The target is the aryl-sulfate sulfotransferase from Alphaproteobacteria.

Target sequence: MRKRSLTISGHRTSIALEPAFWDALERMAASRGLTVPQLIARIDEERAEPNLSSSLRVAILGWALSERL

Starting minibinder sequence: MSELRRIIQGFFDYAEENGKSPEAVARYLRREFNSDIEEAERRGNLRFARRTERYMRIFFSVFRELMREAAAGGGSDNNQ

A model of the two together, with the target as the first chain:
């Protein structure tokens, strides 16, 4: 588990994710021409789920599976 | 190689670096996914819960396959 403090949509947010998911998030952001904070902000805006880490894991897996589909 | 296999390989590398088994990492991740699903269900967010459950099922199917490949491909048994 690796915790990072990021500024998301104008406020500081502390996010804990596994290192492998952080690495995937970086690749996902790069594939979309976004910074990691920009990608997280988009995922945060779309979620109905209060737990941001949960939303990020699901978003990462959805992205990873779309390569398969 | 799919991104999913790359992510799972990252978990195997993490396990090795930290003296943990892939099974221990898998148990941790299953608890995290189940917690995510249960919380979403409790809040009525059934679309997120079903999505998470579907992704979890696929993730662990591939995770188990990679664990089987490592075990079948040659643990110390081939060096007896």
């Amino acid at each position: 588990m690796r915790k990072r403090s990021l500024t998301i949509s104008g406020h500081r947010t502390s996010i804990a994710l596994e290192p492998a998911f952080w690495d995937a998030l970086e690749r996902m952001a790069a594939s979309r021409g976004l910074t990691v904070p920009q990608l997280i902000a988009r995922i945060d805006e779309e979620r109905a789920e209060p737990n941001l880490s949960s939303s990020l894991r699901v978003a990462i897996l959805g992205w990873a599976l779309s390569e398969r589909l | 190689m799919s991104e999913l296999r790359r992510i799972i390989q990252g978990f195997f590398d993490y396990a090795e670096e930290n003296g943990k088994s892939p099974e221990a990492v898998a148990r941790y991740l299953r608890r995290e996914f189940n917690s995510d699903i249960e919380e979403a269900e409790r809040r009525g967010n059934l679309r997120f819960a079903r999505r998470t459950e579907r992704y979890m099922r696929i993730f662990f199917s591939v995770f188990r396959e990679l664990m089987r490949e490592a075990a079948a491909g040659g643990g110390s048994d081939n060096n007896q």

All structures and effects on binding described here are computed predictions, not experimental findings.

The first step is Phe11Lys/Asp36Tyr. In the binder's first helix, Phe11 rests against target Glu18, Ala20 and Phe21; in its second, Asp36 hydrogen-bonds to target Ser54 and forms a salt bridge with Arg57. The variant is predicted to be a far weaker binder than the starting sequence, which remains the working design. It cannot be placed reliably on the target. A charge in a largely nonpolar contact and a bulky ring in a polar one could each be responsible.

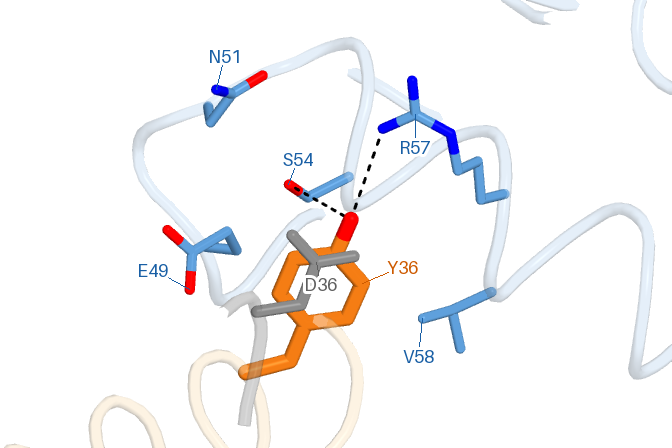
Asp36Tyr, with the old side chain gray, the new one orange, and target Glu49, Asn51, Ser54, Arg57 and Val58 blue. In every panel, a dashed line is a polar contact in that particular model; the text goes by what most predictions agree on, which may be fewer bonds.

Ser2Ala/Tyr28Arg changes a first-helix serine with no stable target contact and a second-helix tyrosine that hydrogen-bonds to target Glu18. The pair leaves predicted affinity about as it is and is not kept. Neither new residue engages the target steadily, which suggests that the bond to Glu18 is dispensable.

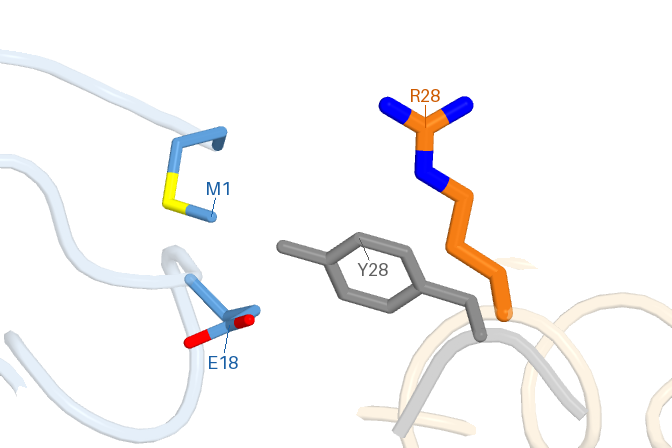
Tyr28Arg, shown with target Met1 and Glu18.

Tyr55Gln/Phe59Ala alters the third helix, where Tyr55 covers target Val58, Leu61, Gly62 and Leu65, and Phe59 meets the same Leu61. The computed effect on binding is unfavorable, and the working design stands. Gln55 still reaches Val58 and Leu61, hydrogen-bonding to the backbone of the former, while Ala59 makes no lasting contact. The new bond probably cannot repay the lost hydrophobic coverage.

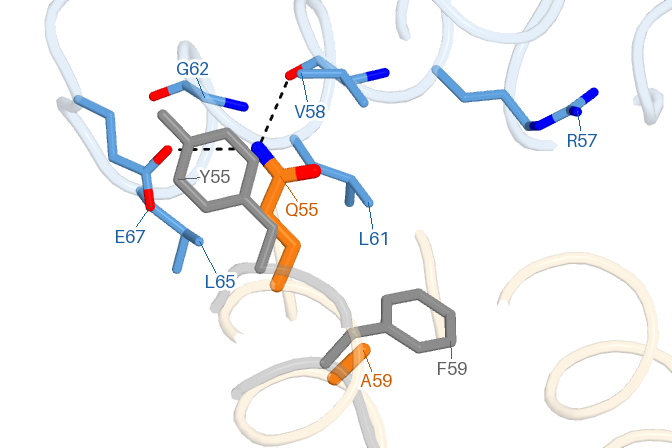
Tyr55Gln/Phe59Ala, shown with target Val58, Leu61, Gly62 and Leu65.

Tyr28His/Arg43Trp replaces the binder tyrosine bonded to target Glu18 and a second-helix arginine that pairs with target Glu49 and touches Pro50. Set against the working design, this variant is modelled as a roughly equivalent binder and is left aside. His28 preserves the hydrogen bond and Trp43 the proline contact, while binder Glu39 now meets target Asn51. The lost salt bridge appears minor or compensated.

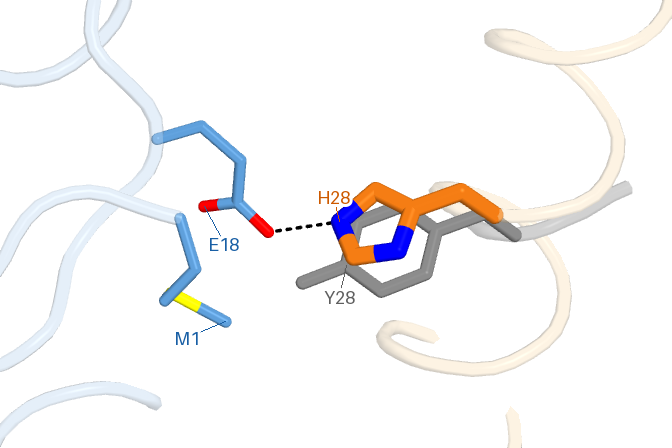
Tyr28His, shown with target Met1 and Glu18.

Glu3Gln/Leu4Asn falls early in the first helix. Glu3 forms a salt bridge with target Arg27 and lies against Trp63, Ala64 and Glu67, whereas Leu4 only grazes target Leu61, Ala64 and Leu65. The edits are expected to make a looser binder and are dropped. Gln3 trades the salt bridge for a hydrogen bond, and Asn4 remains marginal. Either the lost charge or an amide beside nonpolar target residues could account for the decline.

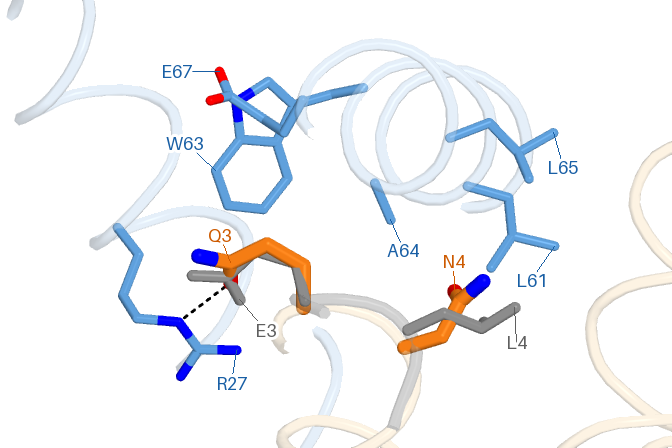
Glu3Gln/Leu4Asn, shown with target Arg27, Leu61, Trp63, Ala64, Leu65 and Glu67.

Leu4Val/Phe33Ile shortens that marginal binder leucine and replaces a second-helix ring resting on target Leu61. The change does not appreciably alter predicted affinity and is not adopted. Val4 settles against target Ala64 and Leu65, but Ile33 scarcely reaches Leu61. Elsewhere, binder Leu29 gains contact with target Phe21, while binder Tyr14 and Tyr28 lose packing, so gains and losses may cancel.

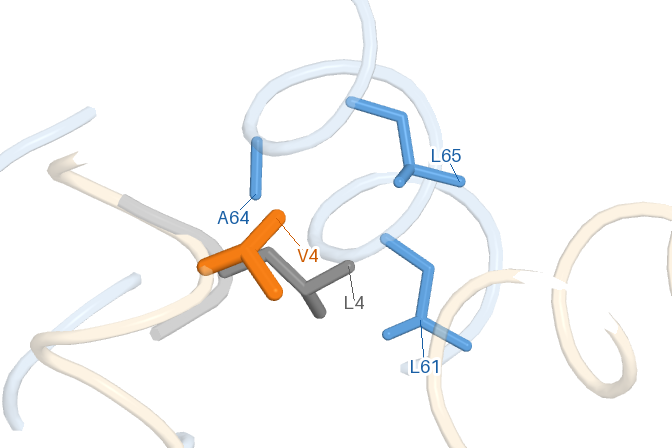
Leu4Val, shown with target Leu61, Ala64 and Leu65.

Glu39Tyr/Tyr55Ile removes a second-helix negative charge near target Glu49, along with the ring spanning target Val58 to Leu65. The variant is predicted to be about equally effective, so the working design is unchanged. Tyr39 leans on Glu49, and Ile55 holds Leu61 and Leu65. A smaller hydrophobic residue may suffice at position 55, although relief of charge repulsion at 39 could hide a cost.

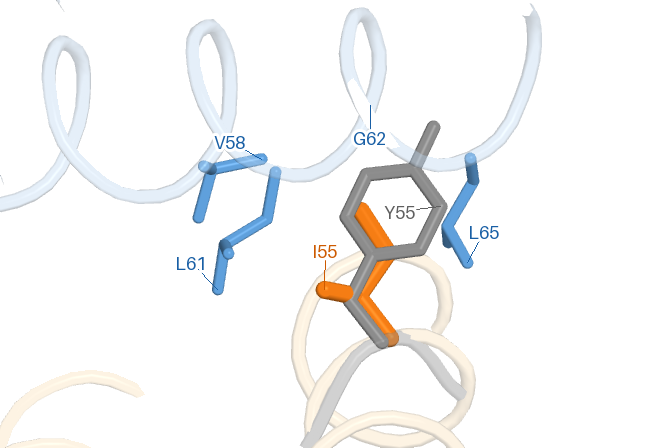
Tyr55Ile, shown with target Val58, Leu61, Gly62 and Leu65.

Glu3Asp/Arg6Gly affects the first-helix neighbors of target Arg27: the glutamate pairs with it, and the arginine lies against it despite their like charges. These edits weaken modelled affinity and are discarded. Asp3 merely brushes target Ala64, and Gly6 has no stable contact. Aspartate seems too short for this site, and glycine may also destabilize the helix.

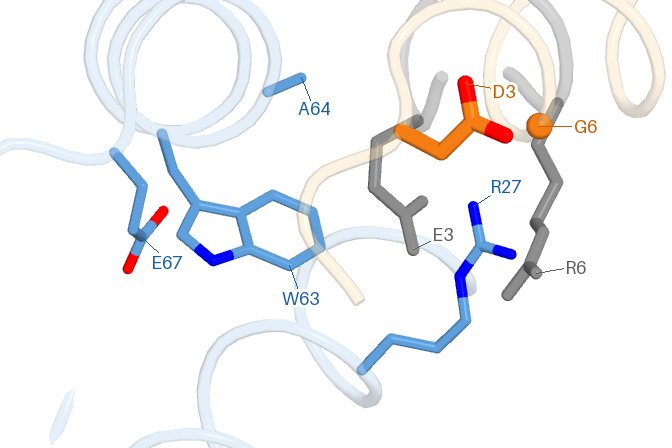
Glu3Asp/Arg6Gly, shown with target Arg27, Trp63, Ala64 and Glu67.

Tyr14Asp/Thr52Ile changes a first-helix contact with target Pro19 and a third-helix contact with target Val58. The predicted effect on binding is essentially null, and neither edit is retained. Asp14 only skims the proline, while Ile52 meets the valine as threonine did. The ring at position 14 apparently contributes little.

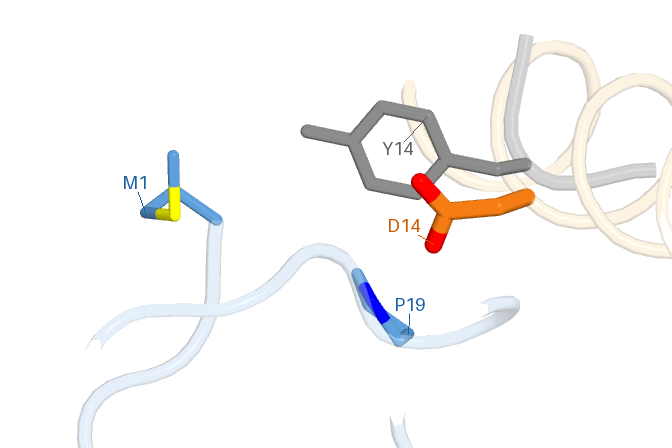
Tyr14Asp, shown with target Met1 and Pro19.

Ile7Tyr/Glu39Gln enlarges a first-helix residue seated against target Phe21 and Ala24 and neutralizes the binder charge near target Glu49. Compared with the working design, the variant is computed to be a far weaker binder and is rejected. Tyr7 additionally reaches target Ile60, and Gln39 grazes Asn51. Other contacts form nearby, but binder Glu3 leaves target Ala64. The contacts alone do not explain so large a loss, though the larger ring may disturb how the helix sits.

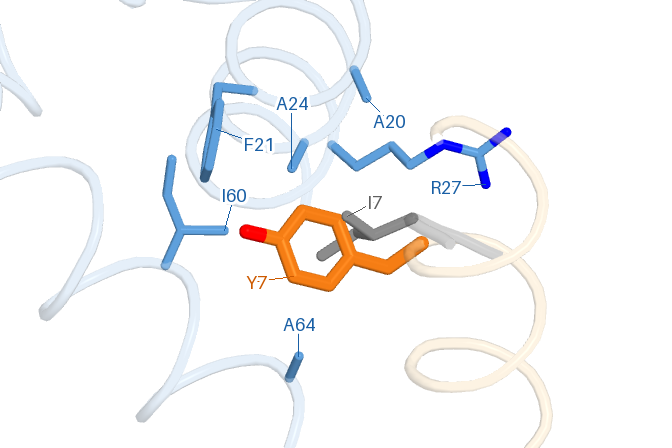
Ile7Tyr, shown with target Phe21, Ala24, Ile60 and their neighbors.

Phe48Asn/Phe59Leu exchanges third-helix rings: Phe48 lies across target Glu49, Ser54, Ser55 and Val58, and Phe59 adjoins target Leu61. By prediction the binder becomes looser, and the edits are set aside. Leu59 maintains its contact, whereas Asn48 hardly reaches target Ala48 and Glu49. The space vacated at position 48 is the likelier cause.

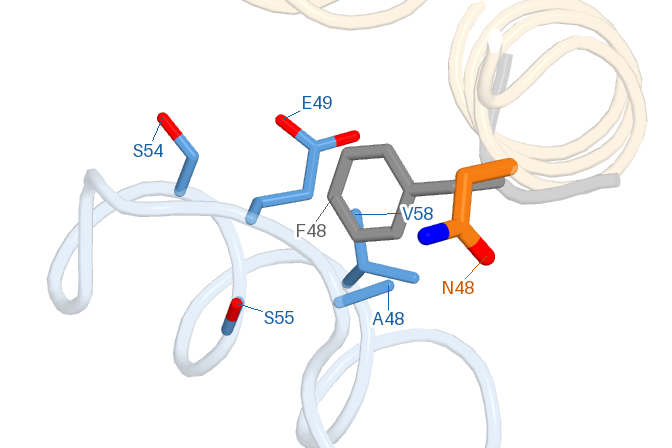
Phe48Asn, shown with target Ala48, Glu49, Ser54, Ser55 and Val58.

Glu3Lys/Phe11Thr reverses the charge paired with target Arg27 and removes the ring over target Glu18, Ala20 and Phe21. The change has little effect on computed affinity and is not carried forward. Lys3 lies along target Trp63 and Ala64 and hydrogen-bonds to the Trp63 backbone. Thr11 just brushes Ala20, and binder Glu32 picks up target Met1. Neither the salt bridge nor the ring seems indispensable, perhaps because the new contacts compensate.

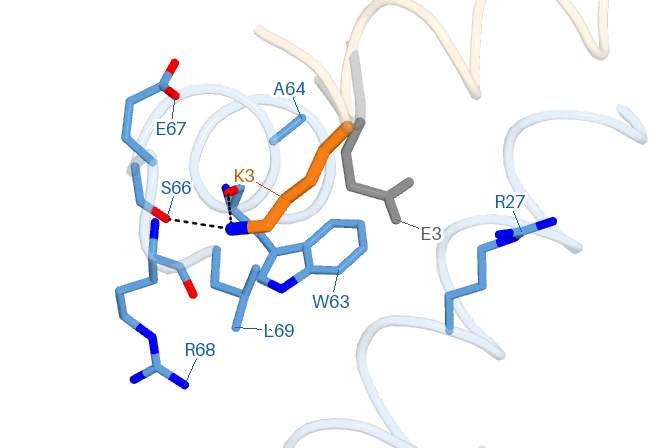
Glu3Lys, shown with target Arg27, Trp63, Ala64 and Ser66 through Leu69.

Glu3Phe/Asp36Glu alters the binder's salt-bridge partners for target Arg27 and Arg57, respectively. The result is predicted to be a weaker binder than the working design, which is retained. Phe3 touches target Trp63 and Ala64, and Glu36 still bonds to target Ser54, but both salt bridges disappear. The longer acid may be poorly positioned for Arg57, although its share of the loss cannot be separated.

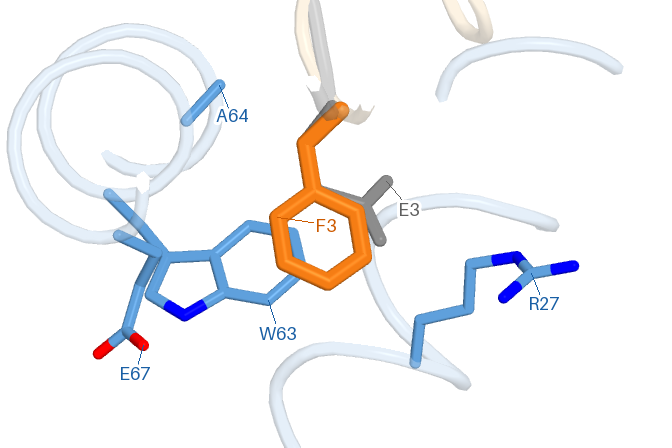
Glu3Phe, shown with target Arg27, Trp63, Ala64 and Glu67.

Ser2Lys/Glu32Met changes the binder's unengaged serine and a second-helix glutamate that pairs with target Arg57 but lies near target Glu18. This leaves expected affinity much as it is, and the pair is not kept. Lys2 finds no steady partner, while Met32 rests along Arg57. Nonpolar contact and reduced repulsion plausibly balance the missing salt bridge.

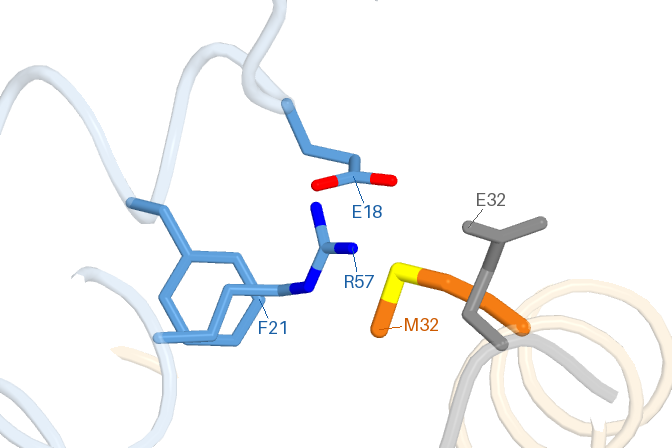
Glu32Met, shown with target Glu18, Phe21 and Arg57.

Leu4Tyr/Arg6Tyr replaces the binder leucine at the fringe of target Leu61, Ala64 and Leu65, and the arginine beside target Arg27. The modelled effect on binding is unfavorable, and both edits are dropped. Tyr4 contacts Leu61 and Ala64 and bonds to the Leu61 backbone, while Tyr6 nearly loses Arg27. Together with the earlier glycine variant, this hints that binder Arg6 is useful despite its charge.

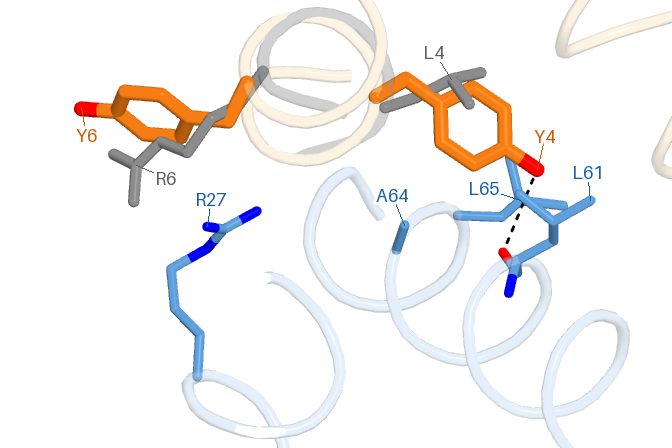
Leu4Tyr/Arg6Tyr, shown with target Arg27, Leu61, Ala64 and Leu65.

Ser2Lys/Glu39Gln revisits the unengaged serine and the binder acid near target Glu49. Beside the working design, the variant is predicted to be a comparable binder and is not adopted. Lys2 again stays free, Gln39 hydrogen-bonds to target Asn51, and binder Phe48 gains target Ala48. Tolerance of Gln39 here points to Ile7Tyr as the source of the large loss in their shared step.

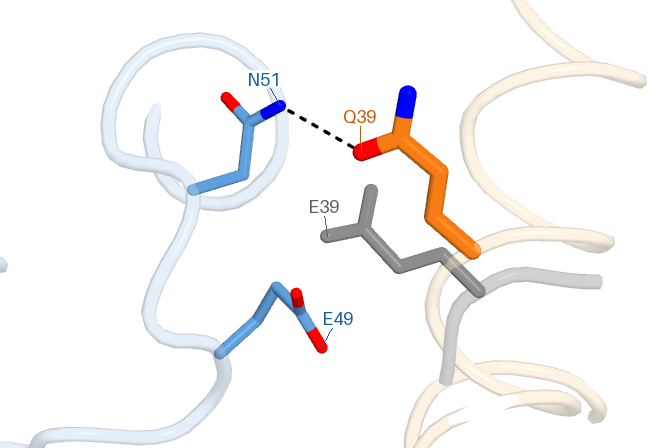
Glu39Gln, shown with target Glu49 and Asn51.

Glu32Met/Phe48His replaces the acid near target Glu18 and Arg57 and the ring across target Glu49, Ser54, Ser55 and Val58. The change increases predicted affinity, and this variant becomes the working design. Met32 lies along Arg57, and His48 stays against Glu49 and Val58 while hydrogen-bonding to Ser54, although binder Phe59 leaves target Leu61. Since Glu32Met is neutral alongside Ser2Lys, the gain probably depends on histidine, a ring that can also bond to a hydroxyl, either alone or in concert with the methionine.

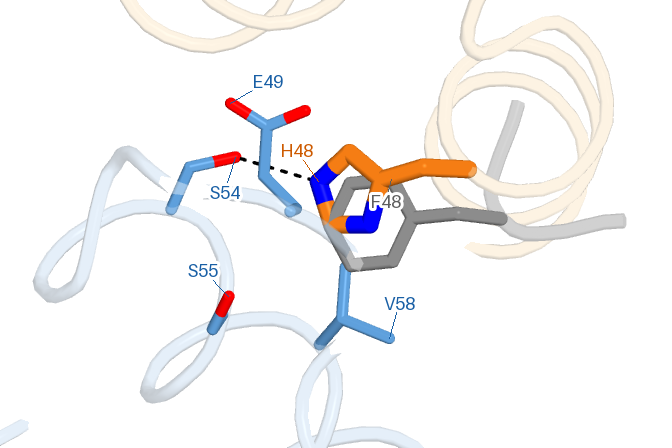
Phe48His, shown with target Glu49, Ser54, Ser55 and Val58.

Glu3Phe/Met32Tyr substitutes rings for the glutamate paired with target Arg27 and the new methionine on target Arg57. The change decreases computed affinity and is discarded. Phe3 touches target Ala24, Arg27, Trp63 and Ala64, and Tyr32 turns to target Met1. Some packing is gained elsewhere, but the Arg27 salt bridge and the hydrogen bonds to target Glu18 and Ser54 from binder Tyr28 and Asp36 are lost. The added nonpolar contact seemingly cannot replace them.

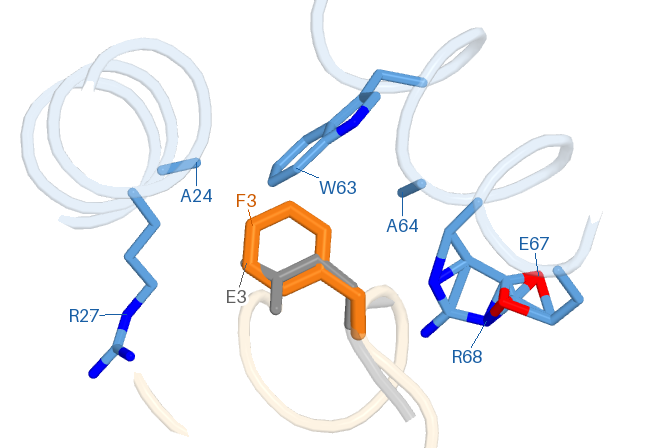
Glu3Phe, shown with target Ala24, Arg27, Trp63, Ala64, Glu67 and Arg68.

Tyr14Glu/Ala24Thr changes residues in the binder's first and second helices, neither of which steadily contacts the target in the working design. The variant is predicted to be a stronger binder, and both edits are kept. Glu14 rests against target Pro19, while Thr24 remains unengaged. The proline contact may help, but the starting tyrosine also makes it, so the contacts do not fully explain the gain or assign it to either edit.

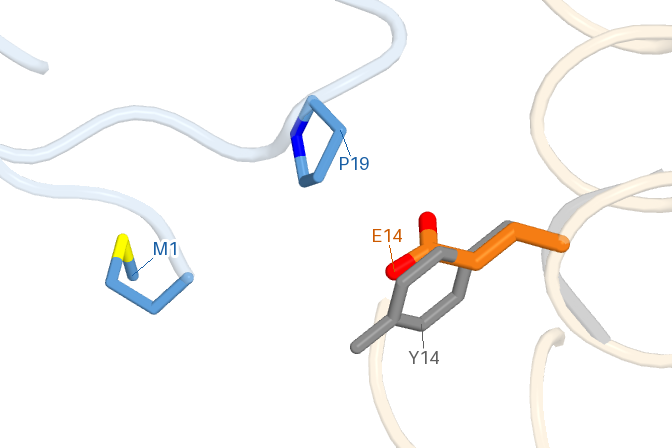
Tyr14Glu, shown with target Met1 and Pro19.

The best design overall carries Tyr14Glu/Ala24Thr/Glu32Met/Phe48His. It is predicted to bind far better than the starting design, and its interface is modelled with confidence.

Final sequence: MSELRRIIQGFFDEAEENGKSPETVARYLRRMFNSDIEEAERRGNLRHARRTERYMRIFFSVFRELMREAAAGGGSDNNQ

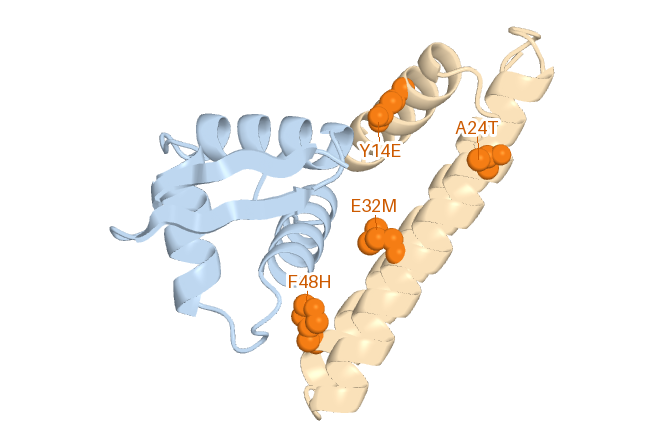
The final complex, with the target pale blue, the binder pale orange and the side chains that differ from the start as orange spheres.

The predictions favor a binder that covers this target's nonpolar helical surface and meets the neighboring polar groups with side chains of suitable length. Binder Ile7 offers a compact hydrophobe to target Ala24, while binder Phe33, Tyr55 and Ile58 cover target Val58, Leu61 and Leu65. Around target Ser54 and Arg57, the preferred arrangement is a short acid at binder position 36, a hydrogen-bonding ring at 48 and a flexible methionine at 32. Position 3 suits a long charged residue, either glutamate paired with target Arg27 or lysine reaching the target Trp63 backbone, and Arg6 appears worth keeping. Binder Glu14 and Thr24 are favored as a pair, whereas positions 2, 28, 39, 43 and 52 seem permissive.

The predictions most strongly disfavor tyrosine at position 7 and the combination Phe11Lys/Asp36Tyr. They also argue against phenylalanine, aspartate or glutamine at 3, asparagine at 48, and stripping hydrophobic bulk from 55 and 59 together, although each of these judgments rests on edits made in pairs.